A nanobody against a BrnT family toxin, followed mutation by mutation

The target is a bacterial BrnT family toxin, possibly a single domain of the full protein: MRAISSIKWTEENVQHIARHGIRPEEVEEVCFNEDNVPFIRSGRENLHYVFGRTYSGRFLFVVAKFARHGEARVITARDMNTWEKNYFKKRGK

The binder is a nanobody of 114 residues, and its starting sequence is: QVQLVETGGGLVQPGGSLRLSCTASGFTISGKRLTWYRQAPGKQRELVAVIYSYSNSTNYTDSVRGRFTISRDNTKNMVYLQMNSLKPEDTAVYYCNVGGSPSWGQGTQVTVSS

A model of the two together, with the target as the first chain:
């Protein structure tokens, strides 16, 4: 399993996450945060569920689909709910 | 094989300047996210500066904003950090990173002291 090394954006996906008030830069921060490493769960069909924090401390949940060479395509992103924040905090210990 | 080599560190007086360089080999930096991190003795590694892959916009940790500038030269496959108005608090080993790579170089020491 490799970490995400790059993100491929489409105009549609950028517009989709914008409906949740989320910018592509914030998703990059979550996926590549070295100060607060994201927690990633694998799902079906190359889906990956990324729990992480932006540089400003915002808690995001990101759904991405992995392609070759560590490239990921973002499907959606939103803020974590309370249960997800607690889940993320305890898994990081 | 992916390698990152940081250079340009040294001993400098408060208020001085340094320019750090990071040479990447085994891959191209073009289109990739670029970051500088630093680690002071007894502290966790912290973000210093980033160039985002999506927009090529930059961001900085608050303590260096306005003093440090991250840049890239895709032709030379190099990443830079221009550090101005240096303070003792900036003393650390500085590391660059490209994309989400788990590979880290040895870093370059910056020491700011009277």
């Amino acid at each position: 399993m490799r970490a995400i090394s790059s993100i491929k954006w489409t105009e549609e996906n950028v517009q989709h996450i914008a409906r949740h008030g989320i910018r592509p830069e914030e998703v990059e921060e979550v996926c590549f945060n070295e100060d607060n490493v994201p927690f990633i769960r694998s799902g079906r069909e190359n889906l990956h569920y990324v729990f992480g924090r932006t540089y400003s401390g915002r808690f995001l949940f990101v759904v991405a689909k992995f392609a070759r060479h560590g490239e990921a395509r973002v499907i959606t992103a939103r803020d974590m709910n309370t249960w997800e924040k607690n889940y993320f905090k305890k898994r990081g210990k | 094989q992916v390698q990152l080599v940081e250079t340009g560190g040294g001993l400098v007086q408060p208020g001085g300047s340094l320019r750090l360089s990071c040479t990447a080999s085994g891959f191209t930096i073009s289109g990739k996210r670029l970051t500088w991190y630093r680690q002071a003795p007894g502290k966790q590694r912290e973000l210093v500066a980033v160039i985002y892959s999506y927009s090529n916009s930059t961001n900085y940790t608050d303590s260096v904003r306005g003093r440090f500038t991250i840049s890239r030269d895709n032709t030379k496959n190099m990443v830079y950090l221009q550090m101005n108005s240096l303070k003792p608090e900036d003393t650390a080993v500085y590391y660059c990173n490209v994309g989400g790579s788990p590979s880290w170089g040895q870093g370059t020491q910056v020491t700011v002291s009277s």

Residues are numbered sequentially along each chain, so the nanobody numbers do not follow an antibody scheme. Every structure and every change in binding described here is calculated, not measured at the bench.

The starting nanobody is modelled against a helical face of the toxin that carries Val14, Pro24, Glu25, Glu28, Glu29 and Phe32, with Trp9, Glu34 and Tyr55 in nearby loops. The site is rich in acidic side chains but also has greasy and aromatic patches. Most of the binder's contacts come from CDR2. Tyr52 lies against Glu25, Glu28 and Glu29 and hydrogen-bonds to Glu29, while Tyr54 covers Trp9, Val14 and Pro24. Ser53 and Ser55 hydrogen-bond to Glu28 and Glu25. From CDR1, Arg33 forms a salt bridge with Glu28, rests on Phe32 and hydrogen-bonds to Tyr55. Framework residues Tyr37 and Leu47 touch Glu34 and Tyr55. This design is the first reference; a mutation is carried forward only when its trial yields a new one.

Trial 1 makes one mutation in CDR2, Tyr54 to Asn. It is predicted to weaken binding, so the reference stays. Tyr54 covers the toxin's Trp9, Val14 and Pro24, and its backbone hydrogen-bonds to Glu28. Asn54 still reaches Trp9 and Pro24 but loses Val14 and the backbone bond. A likely reason is that a small polar side chain covers this greasy patch less well than an aromatic ring.

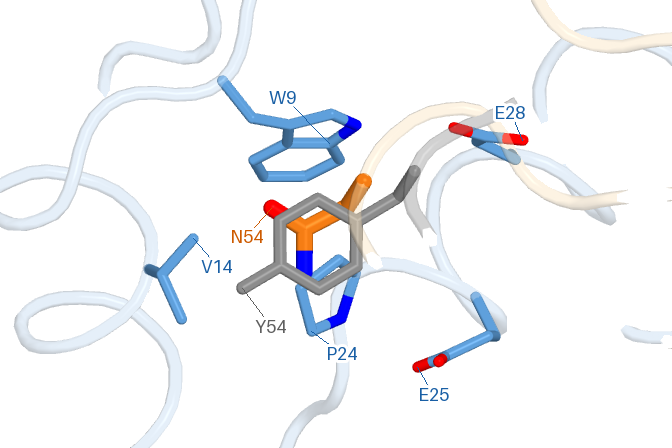
Tyr54 to Asn, with the old side chain in gray, the new one in orange and target residues including Trp9, Val14 and Pro24 in blue. Each close-up shows one of several predicted models, with close polar atoms joined by dashes; the description keeps to bonds found in a majority of the models.

Trial 2 changes the neighboring CDR2 residue, Ser53 to Ala. Predicted affinity increases, and Ala53 joins the reference. Ser53 has two hydrogen bonds to the toxin's Glu28, one from its backbone and one from its side chain; Ala53 keeps only the backbone one. The contacts alone do not explain a gain. Perhaps the lost bond was worth less than the cost of stripping water from the hydroxyl.

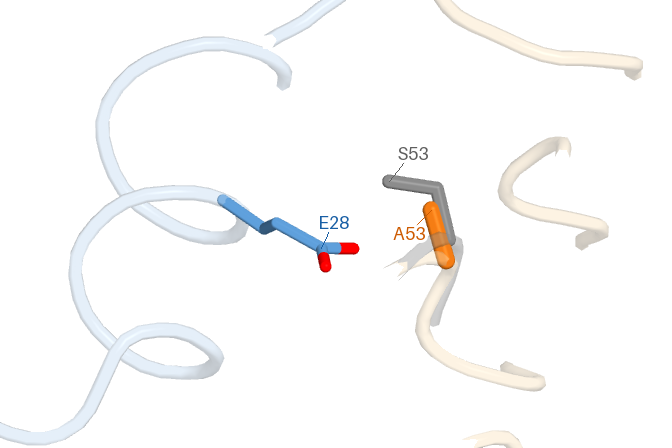
Ser53 to Ala beside the target's Glu28.

Trial 3 mutates Tyr52 to Leu, again in CDR2. The change is predicted to diminish binding greatly, and the reference is kept. Tyr52 lies along Glu25, Glu28 and Glu29 of the toxin and hydrogen-bonds to Glu29. With Leu52, the model no longer settles on a reliable placement, so there are no new contacts to read. Leu has neither the ring nor the hydroxyl, which probably suits it poorly to a row of glutamates.

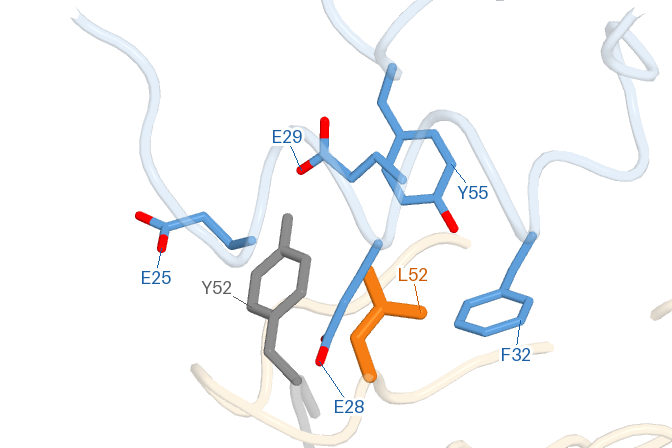
Tyr52 to Leu, near the target's Glu25, Glu28 and Glu29.

Trial 4 pairs two CDR2 mutations, Val50 to Thr and Tyr54 to Trp. Together they are predicted to weaken binding, and neither is kept. Trp54 holds every contact of Tyr54 and adds the toxin's Thr10 and Glu11. Thr50, however, only grazes Tyr55, which Val50 had pressed against, and the binder's Trp104 loses its contact with Glu34. These losses may outweigh the extra reach of Trp54, but the trial cannot separate the two mutations.

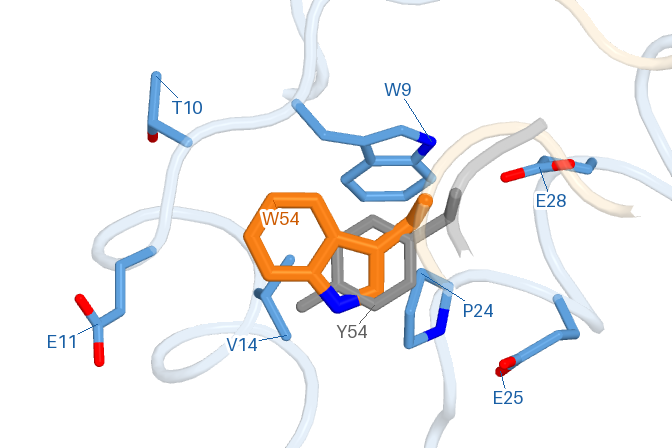
Tyr54 to Trp, with target residues including Trp9, Thr10, Glu11, Val14 and Pro24.

Trial 5 moves to CDR3, with Gly99 to Asp and Gly100 to Asn. Predicted affinity is essentially unchanged, so the reference stands. Both glycines make only slight contact with the toxin's Ser5 and Phe32. Asp99 now touches Ser6, while Asn100 lies against Ser5 and Phe32, hydrogen-bonds to the backbone of Ile4 and pairs backbone to backbone with Ser5. Against this, Trp104 loses Glu34. The gains and the loss may roughly cancel.

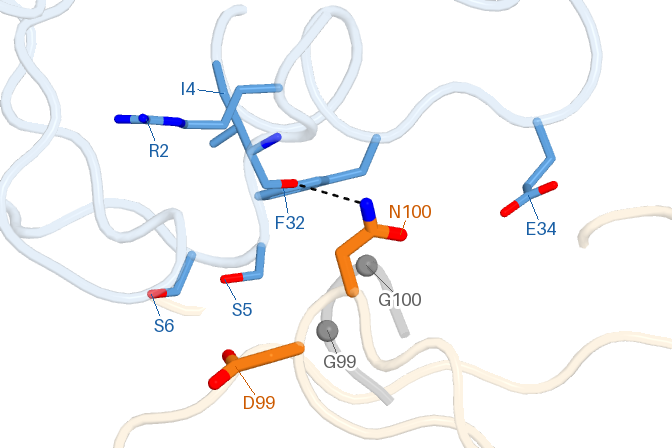
Gly99 to Asp and Gly100 to Asn, near target residues including Ile4, Ser5, Ser6 and Phe32.

Trial 6 combines Tyr52 to His with Tyr54 to Met. The pair is predicted to weaken binding by a wide margin, and the reference is unchanged. The two tyrosines cover neighboring parts of the site, Tyr52 on the glutamates and Tyr54 on Trp9, Val14 and Pro24. The modelled complex loses any dependable arrangement once both are replaced. Losing two tyrosine side chains at once is a plausible cause, though the share of each is unknown.

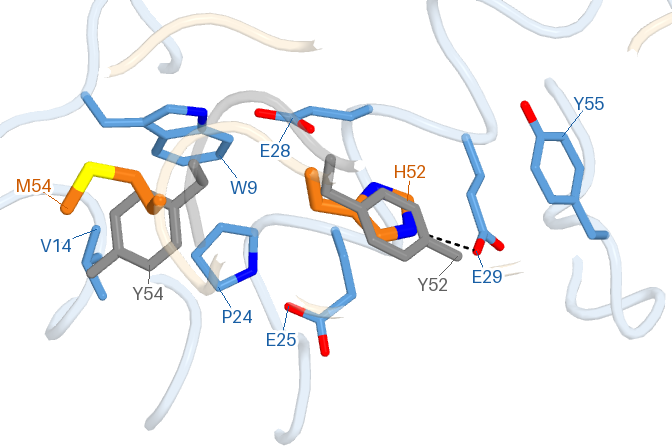
Tyr52 to His and Tyr54 to Met, with target residues including Trp9, Val14, Glu28 and Glu29.

Trial 7 brings Tyr52 to Ser and Ser57 to Ile, both in CDR2. Binding is predicted to be strongly diminished, and neither mutation is retained. Tyr52 has its usual contacts with the three glutamates, whereas Ser57 is only just in reach of Glu25. The variant gives no trustworthy pose. Ser52 keeps a hydroxyl but is much smaller than Tyr, which may leave the glutamates uncovered; any part played by Ile57 is not isolated.

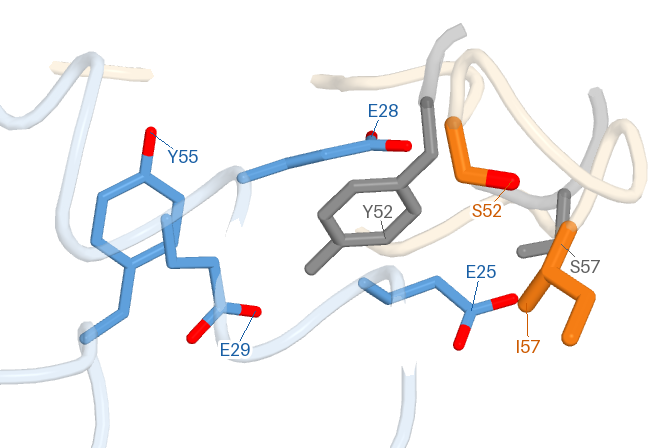
Tyr52 to Ser and Ser57 to Ile, near the target's Glu25, Glu28, Glu29 and Tyr55.

Trial 8 joins Tyr54 to Lys in CDR2 with Gly99 to Ser in CDR3. Predicted affinity decreases sharply, and the reference remains. Tyr54 covers Trp9, Val14 and Pro24, while Gly99 has only faint contact with Ser5 and Phe32. The model cannot place the variant with confidence. A charged lysine is probably a poor replacement for an aromatic ring on a largely greasy patch, though Ser99 could also contribute.

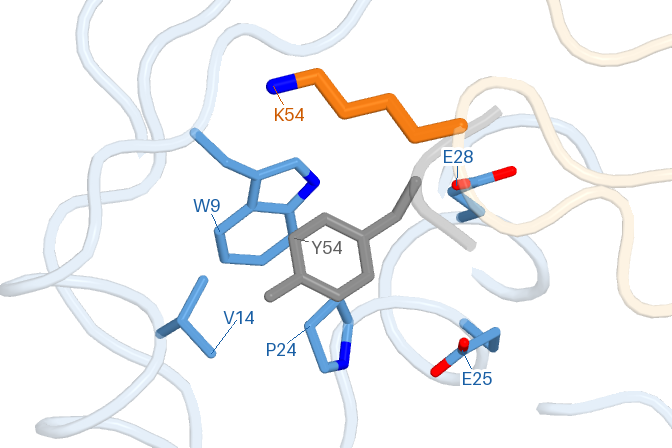
Tyr54 to Lys, laid onto the earlier design's pose, near target residues including Trp9, Val14 and Pro24.

Trial 9 changes Arg33 to Asn in CDR1 and Tyr52 to Ile in CDR2. Together they are predicted to weaken binding severely, so both are dropped. In the reference, Arg33 rests on the toxin's Glu28 and Phe32 and hydrogen-bonds to Tyr55, close to the glutamates held by Tyr52. No reliable pose emerges for the variant. Asn33 is shorter and uncharged, and Ile52 cannot hydrogen-bond through its side chain; either loss, or both, may matter.

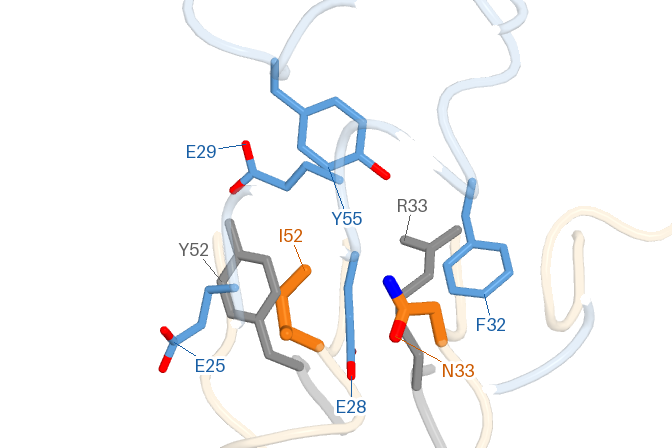
Arg33 to Asn and Tyr52 to Ile, with the target's Glu28, Glu29, Phe32 and Tyr55 among the residues drawn.

Trial 10 has Gly31 to Asn in CDR1 and Ser55 to Gly in CDR2. The pair is predicted to strengthen binding, and both mutations enter the reference. Asn31 comes only lightly near Ser6, and Gly55 gives up the hydrogen bond Ser55 made to Glu25. The new contacts appear elsewhere, all on the toxin's Glu34: a salt bridge from Arg33 and hydrogen bonds from Thr35 and Tyr37. These may account for the gain, but which mutation brings them about is unclear.

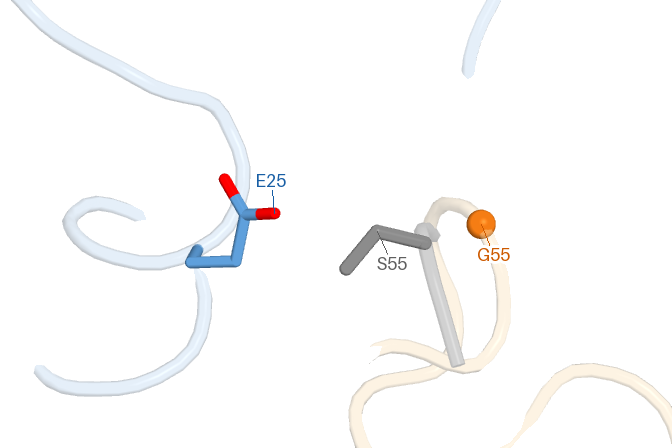
Ser55 to Gly beside the target's Glu25.

Trial 11 introduces Thr35 to Trp in CDR1 and Ser57 to Pro in CDR2. The outcome is a large predicted loss of affinity, and the reference holds. There, Thr35 hydrogen-bonds to Glu34 and Ser57 to Glu25. The variant has no pose that can be trusted. Trp is far bulkier than Thr, and Pro has no hydroxyl to replace that of Ser, so either site could be at fault.

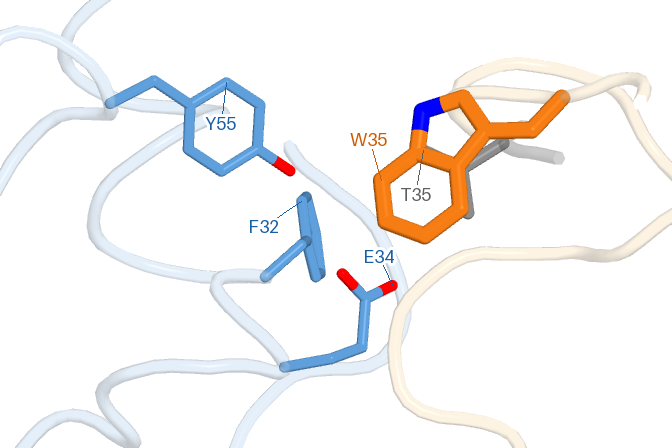
Thr35 to Trp, near the target's Phe32, Glu34 and Tyr55.

Trial 12 sets Thr35 to Gly alongside Tyr52 to Pro. Binding is predicted to fall drastically, and neither mutation is carried forward. Gly35 has no side chain to hydrogen-bond to Glu34, and Pro52 lacks both the ring and the hydroxyl that Tyr52 offers the glutamates. The model again fails to settle on an arrangement. Losing both polar contacts is a reasonable explanation, but the trial does not divide the blame.

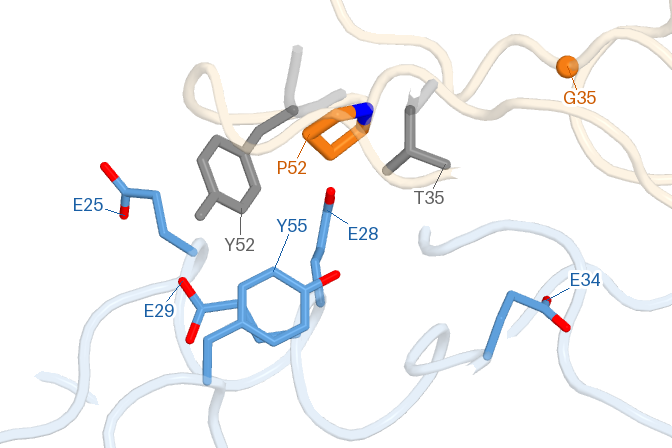
Thr35 to Gly and Tyr52 to Pro, with target residues including Glu25, Glu28, Glu29 and Glu34.

Trial 13 makes a single mutation, Tyr54 to Arg. It is predicted to diminish binding heavily, leaving the reference as it was. Locally this looks surprising: Arg54 still covers Trp9, Val14 and Pro24, keeps the backbone hydrogen bond to Glu28 and adds a salt bridge with Glu11. Gly100 also gains a backbone pairing with Ser5. But the whole pose shifts, and Arg33 loses its contact with Glu28, its hydrogen bond to the backbone of Phe32 and its salt bridge with Glu34. Those losses probably outweigh the new charge pair.

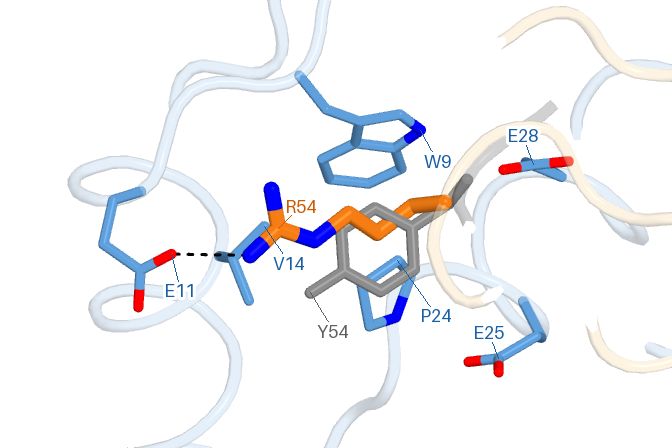
Tyr54 to Arg, with target residues including Trp9, Glu11, Val14 and Pro24.

Trial 14 changes Ala53 to Ser, restoring the original residue, and Ser57 to Arg. Predicted affinity stays about level, so the reference keeps Ala53 and Ser57. Ser53 regains its side-chain hydrogen bond to Glu28 beside the backbone one, and Arg57 replaces a hydrogen bond to Glu25 with a salt bridge. More polar contacts bring no predicted gain, perhaps because these groups must give up water to form them.

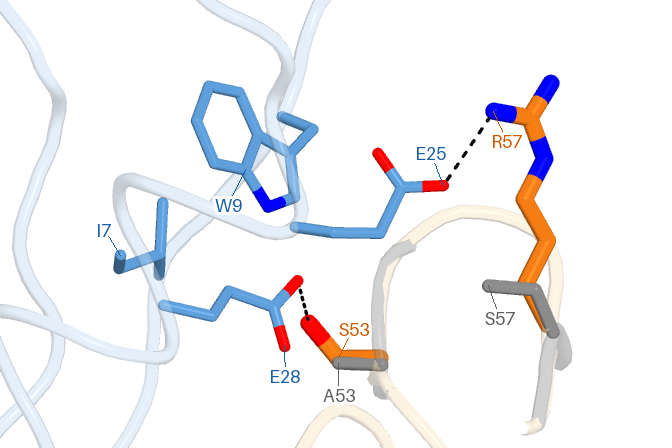
Ala53 to Ser and Ser57 to Arg, near target residues including Glu25 and Glu28.

Trial 15 puts Tyr52 to Asn together with Gly100 to Arg in CDR3. The two are predicted to weaken binding very markedly, and the reference does not change. Tyr52 makes its familiar contacts with the three glutamates; Gly100 lightly meets Phe32 and Glu34. No firm pose is found for the variant. Asn52 is polar but small and lacks a ring, which may be its failing, although Arg100 could share the responsibility.

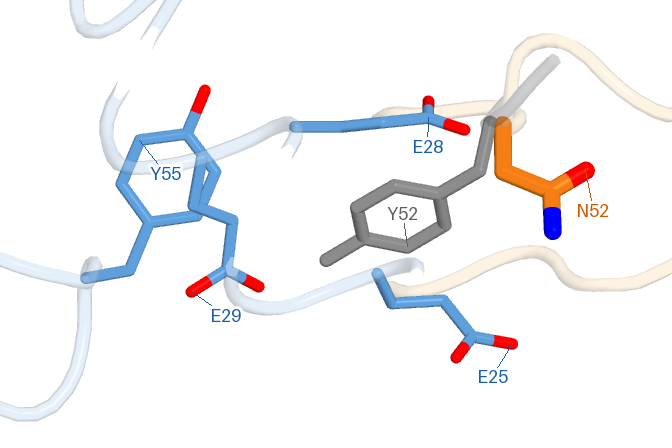
Tyr52 to Asn, laid onto the earlier design's pose, near the target's Glu25, Glu28, Glu29 and Tyr55.

Trial 16 holds Lys32 to Arg in CDR1 and Ser101 to Arg in CDR3. Predicted affinity increases, and both mutations become part of the reference. Lys32 had only brushed Ser5 and Ser6; Arg32 lies against both and hydrogen-bonds to the backbone of Ser5. Arg101, like Ser101, has no steady contact with the toxin, while the backbone of Gly99 gains a hydrogen bond to Glu34. Arginine's broader polar end may explain the better hold at position 32, but the effect of Arg101 is not isolated.

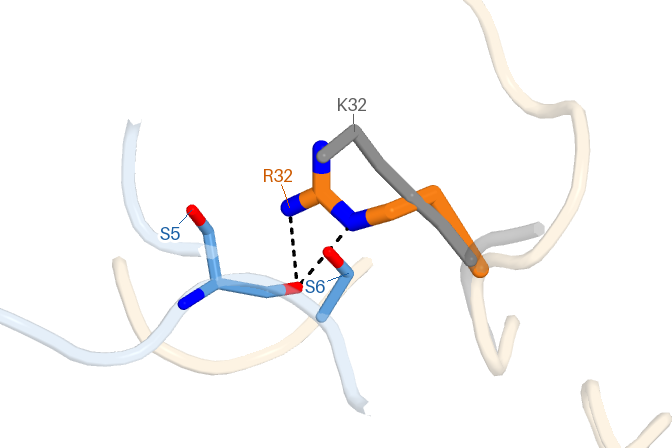
Lys32 to Arg beside the target's Ser5 and Ser6.

The reference after trial 16 is the best design overall, with Asn31, Arg32, Ala53, Gly55 and Arg101 in place of the starting residues. Its binding is predicted to be far stronger than that of the start, and its interface is modelled with confidence. Its sequence is: QVQLVETGGGLVQPGGSLRLSCTASGFTISNRRLTWYRQAPGKQRELVAVIYAYGNSTNYTDSVRGRFTISRDNTKNMVYLQMNSLKPEDTAVYYCNVGGRPSWGQGTQVTVSS

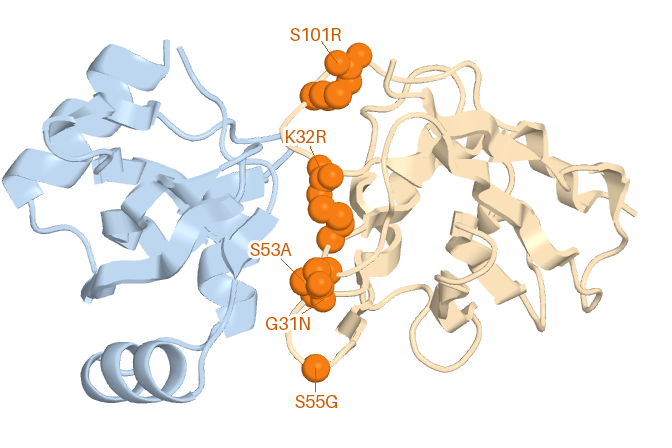
The whole final complex, with the target in pale blue, the binder in pale orange and the side chains that differ from the start as orange spheres.

For this target, the predictions favor keeping two CDR2 tyrosines. At position 52, an aromatic ring with a hydroxyl suits the row of Glu25, Glu28 and Glu29. Leu fails there on its own, and His, Ser, Ile, Pro and Asn all fail in company with other mutations. At position 54, Tyr suits the patch of Trp9, Val14 and Pro24. Asn and Arg alone are both predicted to be worse, and Arg shows that an added salt bridge does not pay if the pose shifts. Trp, Met and Lys also fare worse, but only in pairs.

Around Glu34, the best design gathers a positive charge from Arg33 and hydrogen bonds from Thr35, Tyr37 and the backbone of Gly99. Replacing Arg33 or Thr35 is best avoided, though each was changed only alongside another mutation. Position 53 favors a small side chain: Ala is predicted to be better than Ser, but the return to Ser, paired with Arg57, makes little difference. At position 32, Arg looks promising for reaching Ser5 and Ser6, with the doubt that it arrived together with Arg101. More generally, the predictions favor preserving the overall pose over adding polar contacts one at a time.